The target is an ASCH domain-containing protein from the Parcubacteria group, and the sequence used may be one domain of it. The binder, a nanobody, meets a site built from helices, strands and loops.

Target: MNTHTLHLNSSPFNKILDGLKTIESRLNDEKRRGFSVGDQLIFINRENGAEIQSTIIALHHFPSFTNLFFNLPNEKFGGESFEVLLQEINQFYSSEDEKCWGVVGIEFKINSHSI

Starting nanobody: QVQLVESGGGLVRTGGSLRLSCAASGSDDSSFKHKWYRQAPGLQREWIATISASGKAEYASSVEGRFTGSRENEETVYLYLNNLEPEDTAVYYCEVIDLSEREPYWGQGTQVTVSS

Predicted starting complex, target first:
């Protein structure tokens, strides 16, 4: 069982805190290819350093973010529409990046105090 | 935290060449994508090239055939500016995208001046 970290801006971070977001989408790069179900995933708010501890409960692999957002429940990404999710991700990643790496939906559950 | 070092700008005559470099460092686990932009006085910033993590390059039509991008390693790319014209005078910026953290970083820019 390994522990991983991911940095997020306050908005997606707070959506995780509020229970609105339970899947994070990323390129399936070398770092993500080291993720396994059951691993610990610590989200770090890059603006204030706050942390959320979570456990990876599923890894959903797709060839593109279009396929990922089409096949997974959009409400699990924090309540944005399909079009907004794609628009936001396309600011960072291109189809060439997706072709090179593939993409992954990282589904997680926040750890409770009494674990 | 990614740190950028840009270099290679300068003054050159029409028809001359320069090599710009952009070096990004900060994380062993990250893959980087490098983008080049330029901004002439009074104009909006213009995308001119992208060098992917694998080293594949794409170019804006305004520079294709004259500019060549290459990846030296995971952190460092070069942009070769050939057959420069006065219209190429601008501040050239490198943007580095940390693909692992989904975070962009910007250099402070390097001035390229092409004299007739």

The site combines a largely aromatic patch (Leu27, Phe92, Tyr93) with charged residues, including Glu24, Arg26, Asp29, Lys31, Arg32, Arg46, Glu96 and Asp97. Numbering is sequential along each chain and follows no antibody scheme. All mutations are in the binder, and each variant is compared with the working design, the best so far. Structures and effects alike are computational predictions, unconfirmed by experiment.

R102Q/P104I alters CDR3. Arg102 forms a salt bridge with target Glu24, hydrogen-bonds to the Ser25 backbone and packs against Ile89, Phe92 and Tyr93, but lies near the like-charged Arg26. Pro104 touches target Phe92. When the pair is introduced, predicted binding improves, and this becomes the working design. Gln102 gives up Glu24 and Ile89 but keeps the other contacts and packs against Arg26, while Ile104 stays on Phe92. Relief of charge repulsion or a better hydrophobic fit could be responsible.

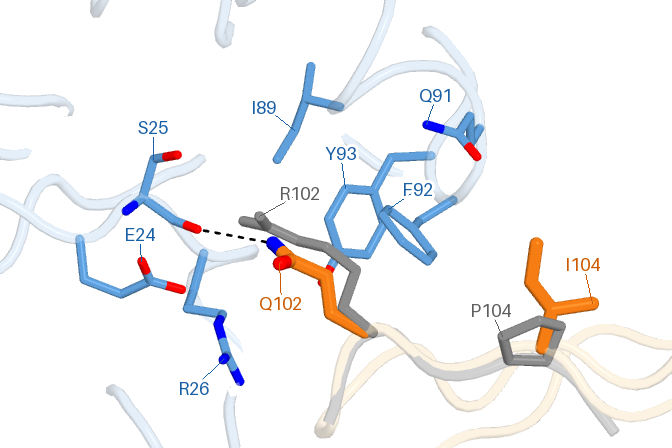
R102Q/P104I near target Glu24, Ser25, Arg26, Phe92 and Tyr93, with old side chains gray, new ones orange and target residues blue. The close-ups each come from a single predicted structure, whose polar contacts are dashed; the text counts only contacts that most of the models share.

E101L/I104Q changes two CDR3 residues: Glu101, which pairs with target Lys31 and hydrogen-bonds through its backbone to Arg46, and Ile104, which rests on Phe92. Following these mutations, the target is predicted to be bound far worse. The complex cannot be modelled reliably, so new contacts are unknown. Losing a salt bridge and putting a polar group beside an aromatic ring may both contribute.

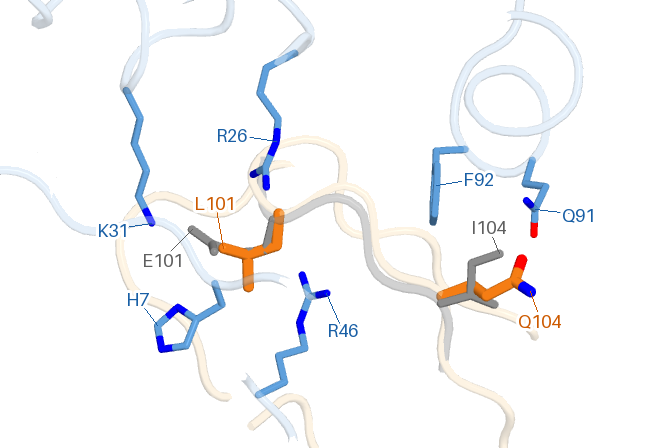
E101L/I104Q laid onto the earlier design's pose, near target Lys31, Arg46 and Phe92.

L99V/I104D again replaces Ile104, along with CDR3 Leu99, which packs against target Leu27 and Tyr93 and makes a backbone hydrogen bond to Tyr93. The variant brings a large loss of predicted affinity. Both new residues keep the same partners, but binder Ser100 loses its hydrogen bond to target Asp29. Valine may fill the space less well, and aspartate probably suits Phe92 poorly.

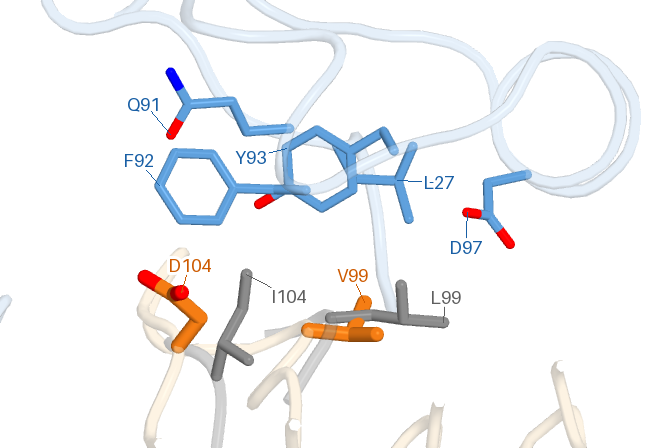
L99V/I104D near target Leu27, Phe92 and Tyr93.

I97S replaces a CDR3 isoleucine that packs against target Phe92. For predicted binding, it is strongly detrimental. Ser97 makes no persistent contact with the target, suggesting that Phe92 needs hydrophobic cover from this position.

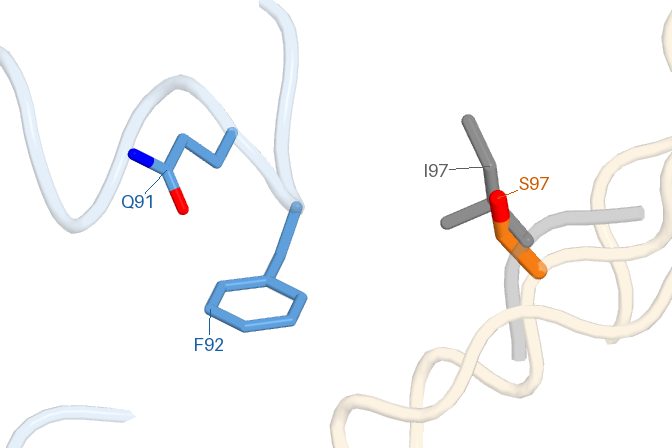
I97S beside target Gln91 and Phe92.

D29Q/Q102V changes the binder's Asp29, a CDR1 residue that only grazes target Lys31, and Gln102, which hydrogen-bonds to the Ser25 backbone. When both are introduced, predicted binding declines sharply. Gln29 has no stable partner, and Val102 still packs against Arg26, Phe92 and Tyr93 but cannot make the hydrogen bond. That loss is a plausible cause, though it is not isolated.

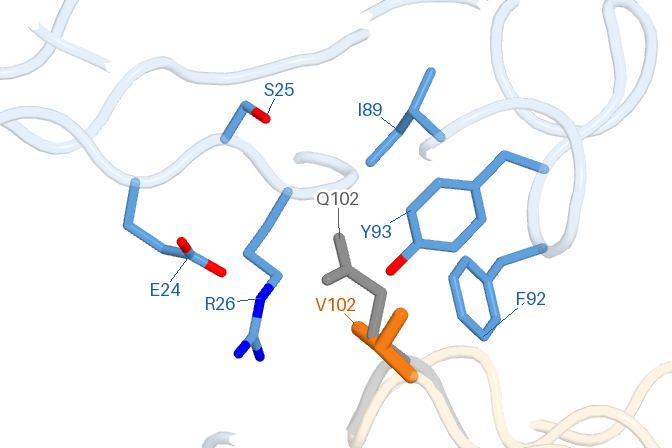
Q102V among target Ser25, Arg26, Phe92 and Tyr93.

L99F/Q102E replaces the leucine on target Leu27 and Tyr93 and the glutamine bonded to Ser25. Following this change, the target is expected to be bound worse. Phe99 reaches target Asp97 but loses the backbone bond to Tyr93. Glu102 trades the Ser25 bond for a salt bridge with Arg26 and a hydrogen bond to Tyr93, and sits near the like-charged Glu24. Binder Glu101 gains contact with His7 but loses Lys31, and Ser100 loses target Asp29. The bulky ring may displace the loop.

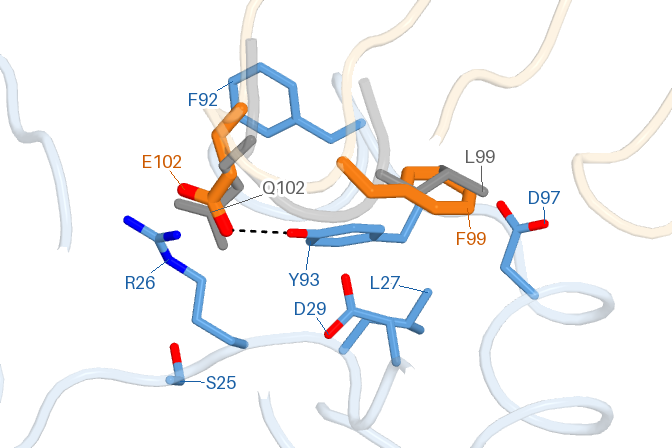
L99F/Q102E near target Ser25, Arg26, Leu27, Tyr93 and Asp97.

D29Y/S100T alters the binder's peripheral Asp29 and CDR3 Ser100, which hydrogen-bonds to target Asp29 and, through its backbone, to Arg26 and Arg32. Predicted affinity stays about level. Tyr29 finds no lasting contact, while Thr100 keeps those bonds and also touches target Lys31. Threonine presumably substitutes well because it retains a small, hydroxyl-bearing side chain.

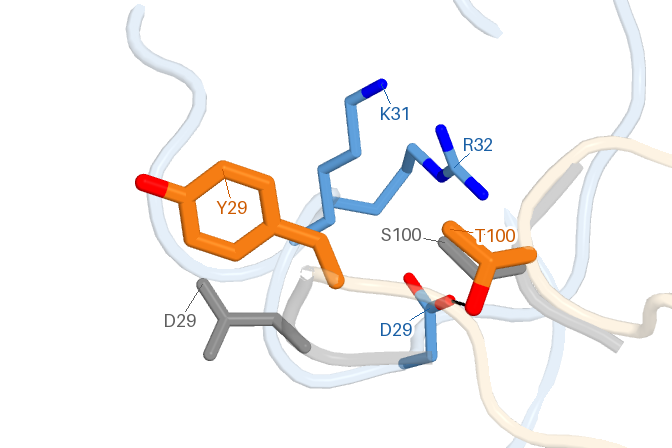
D29Y/S100T near target Asp29, Lys31 and Arg32.

S100T/Q102E changes the serine bonded to target Asp29 and the glutamine bonded to Ser25. For predicted binding, the pair is neutral. Thr100 keeps its hydrogen bonds and packs against target Asp29 and Lys31. Glu102 again engages Arg26 and Tyr93, which may offset both the lost Ser25 bond and the nearness of Glu24. This tolerance points to Phe99 as the likelier liability in L99F/Q102E.

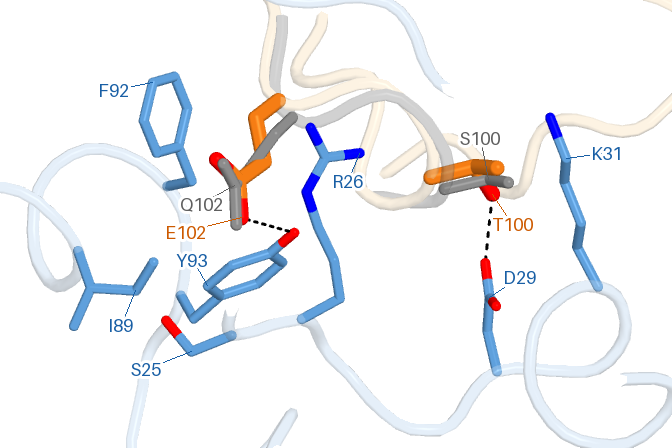
S100T/Q102E near target Ser25, Arg26, Asp29, Lys31 and Tyr93.

E101R/Q102E reverses the charge that pairs with target Lys31 and again replaces the glutamine at Ser25. When these mutations are introduced, predicted binding falls steeply, and no dependable binding mode emerges. Because Glu102 is tolerated alongside Thr100, the probable cause is Arg101, a positive charge brought toward target Lys31 and Arg46.

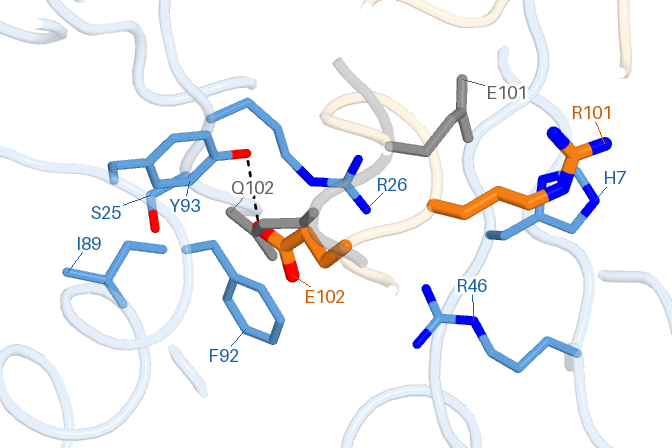
E101R/Q102E near target His7, Arg26, Arg46 and Tyr93.

D29K/L99I changes the CDR1 aspartate at the edge of target Lys31 and the leucine on Leu27 and Tyr93. Following these mutations, the target is predicted to be bound less well. Lys29 makes no stable contact. Ile99 keeps leucine's partners, but Ser100 loses its bond to target Asp29, as it does with Val99. Branching close to the backbone may disturb the loop, although the added positive charge could also matter.

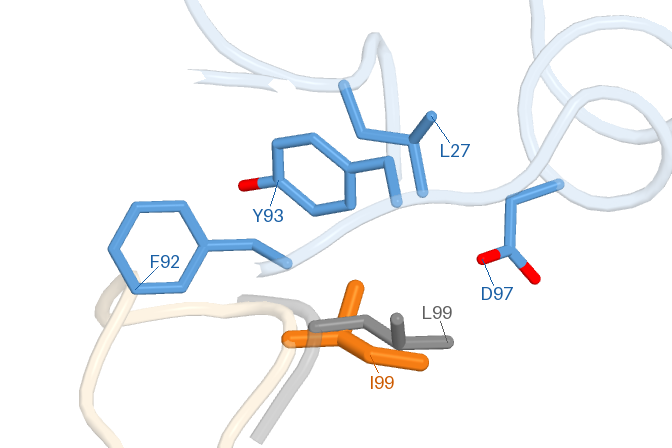
L99I near target Leu27, Phe92, Tyr93 and Asp97.

S100T alone replaces the serine bonded to target Arg26, Asp29 and Arg32. The variant shows parity in predicted affinity. Here Thr100 touches Lys31 and keeps only the backbone bond to Arg32. The contacts do not explain why losing the other bonds costs so little.

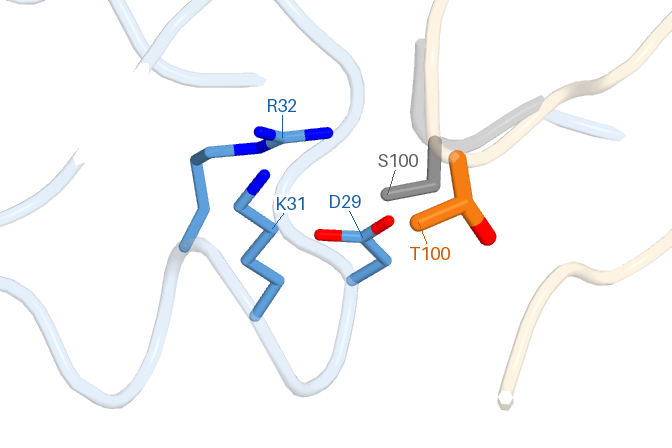
S100T beside target Asp29, Lys31 and Arg32.

S31M lengthens a CDR1 serine that just brushes target Trp101. For predicted binding, it is beneficial, and it is carried into the working design. Met31 packs against target Asp29 and Trp101, although Leu99 loses contact with Leu27 in this model. The long, flexible, nonpolar side chain probably covers tryptophan surface that serine cannot reach.

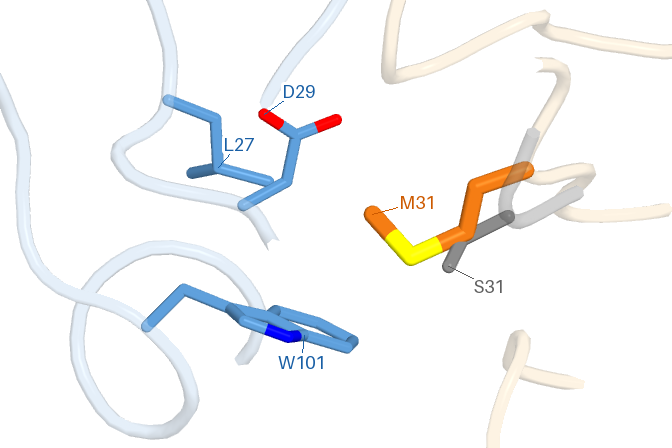
S31M near target Leu27, Asp29 and Trp101.

K56S removes a CDR2 lysine that forms a salt bridge with target Glu96. When it is introduced, predicted binding holds steady. Ser56 has no consistent partner, so the bridge appears to contribute little, perhaps because water competes for both charges.

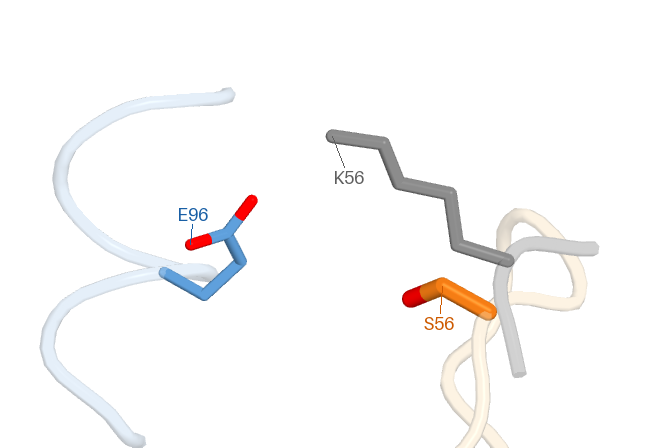
K56S beside target Glu96.

S52H/I97V changes CDR2 Ser52, which has no stable target contact, and Ile97, which lies on Phe92. Following these mutations, the target is expected to be bound better, and both join the working design. His52 packs against target Glu96, Val97 stays on Phe92, and binder Lys33 gains packing against target Asp97. Unlike serine, valine preserves a hydrophobic contact at 97. The gain may come from the added contacts but cannot be assigned to either mutation.

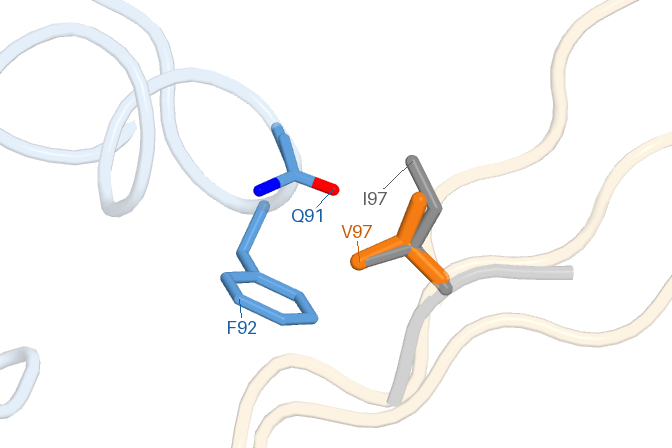
I97V beside target Gln91 and Phe92.

S54E/S100M alters CDR2 Ser54, which lightly touches target Glu96, and Ser100, bonded to target Asp29 and Arg32. Predicted affinity shows a large loss. Glu54 only skims target Cys100 and Trp101. Met100 makes backbone bonds to Arg26 and Arg32 but merely packs against Asp29. Binder Glu101 loses its bridge to Lys31, and Lys33 its packing on Asp97. Methionine may crowd the loop, and the new acid may be unwelcome near target Glu96.

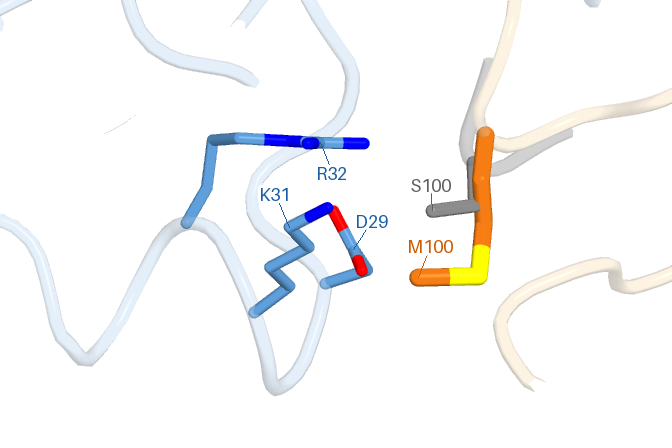
S100M beside target Asp29, Lys31 and Arg32.

L99S/E103D shortens two CDR3 residues: Leu99, now packed against target Leu27, Tyr93 and Asp97, and Glu103, which forms a salt bridge with Arg46. For predicted binding, the pair is strongly detrimental. Asp103 keeps the bridge. Ser99 stays on Tyr93 and hydrogen-bonds to the Phe92 backbone but leaves Leu27 and Asp97, while binder Lys33 and His52 lose their packing on Asp97 and Glu96. The missing hydrophobic bulk at 99 is the likelier cause.

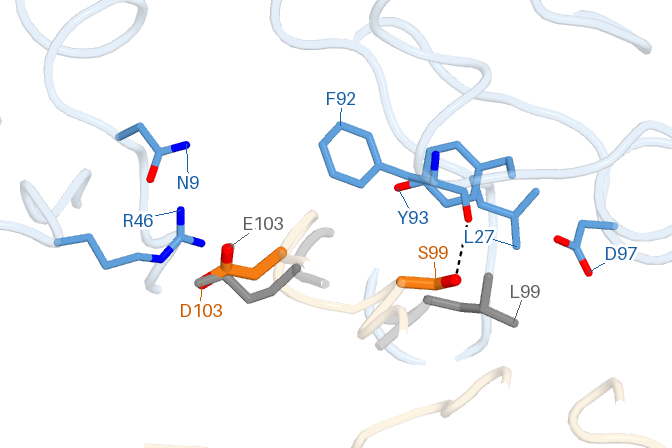
L99S/E103D near target Leu27, Arg46, Phe92, Tyr93 and Asp97.

The best design carries S31M/S52H/I97V/R102Q/P104I. It has a confidently modelled interface and is predicted to bind far better than the starting nanobody.

Final nanobody: QVQLVESGGGLVRTGGSLRLSCAASGSDDSMFKHKWYRQAPGLQREWIATIHASGKAEYASSVEGRFTGSRENEETVYLYLNNLEPEDTAVYYCEVVDLSEQEIYWGQGTQVTVSS

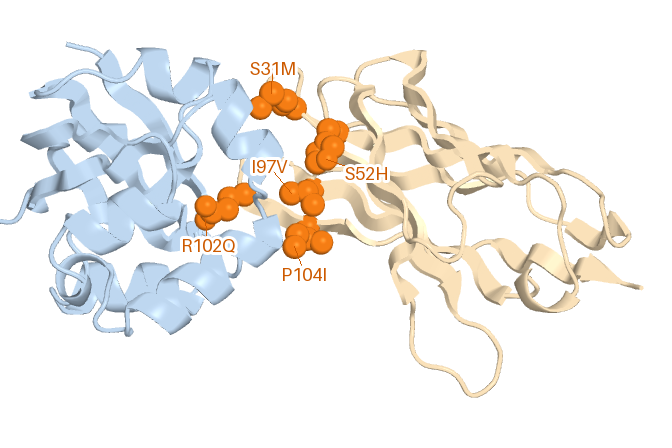
The final complex, with the target pale blue, the binder pale orange and side chains that differ from the start as orange spheres.

The predictions favor a CDR3 that covers the target's aromatic patch and complements the charges beside it. Against Phe92, they prefer isoleucine or valine at binder position 97 and isoleucine at 104. Against Leu27 and Tyr93, they prefer leucine at 99, since every variant replacing it fares worse, though always with a second mutation. Position 100 suits serine or threonine near target Asp29, and 102 suits glutamine or glutamate, which can hydrogen-bond to the target while lying against Arg26. Glutamates at 101 and 103 meet target Lys31 and Arg46.

Outside CDR3, the models favor methionine at 31 against target Trp101 and accommodate histidine at 52 against Glu96. Binder Lys33 bridges to target Asp97 and bonds to the Phe92 backbone but is untested, and Lys56 appears dispensable. Serine at 97 is disfavored. On the evidence of paired mutations, so are polar residues at 99 or 104, loss of the acid at 101, valine at 102, and methionine at 100 together with glutamate at 54.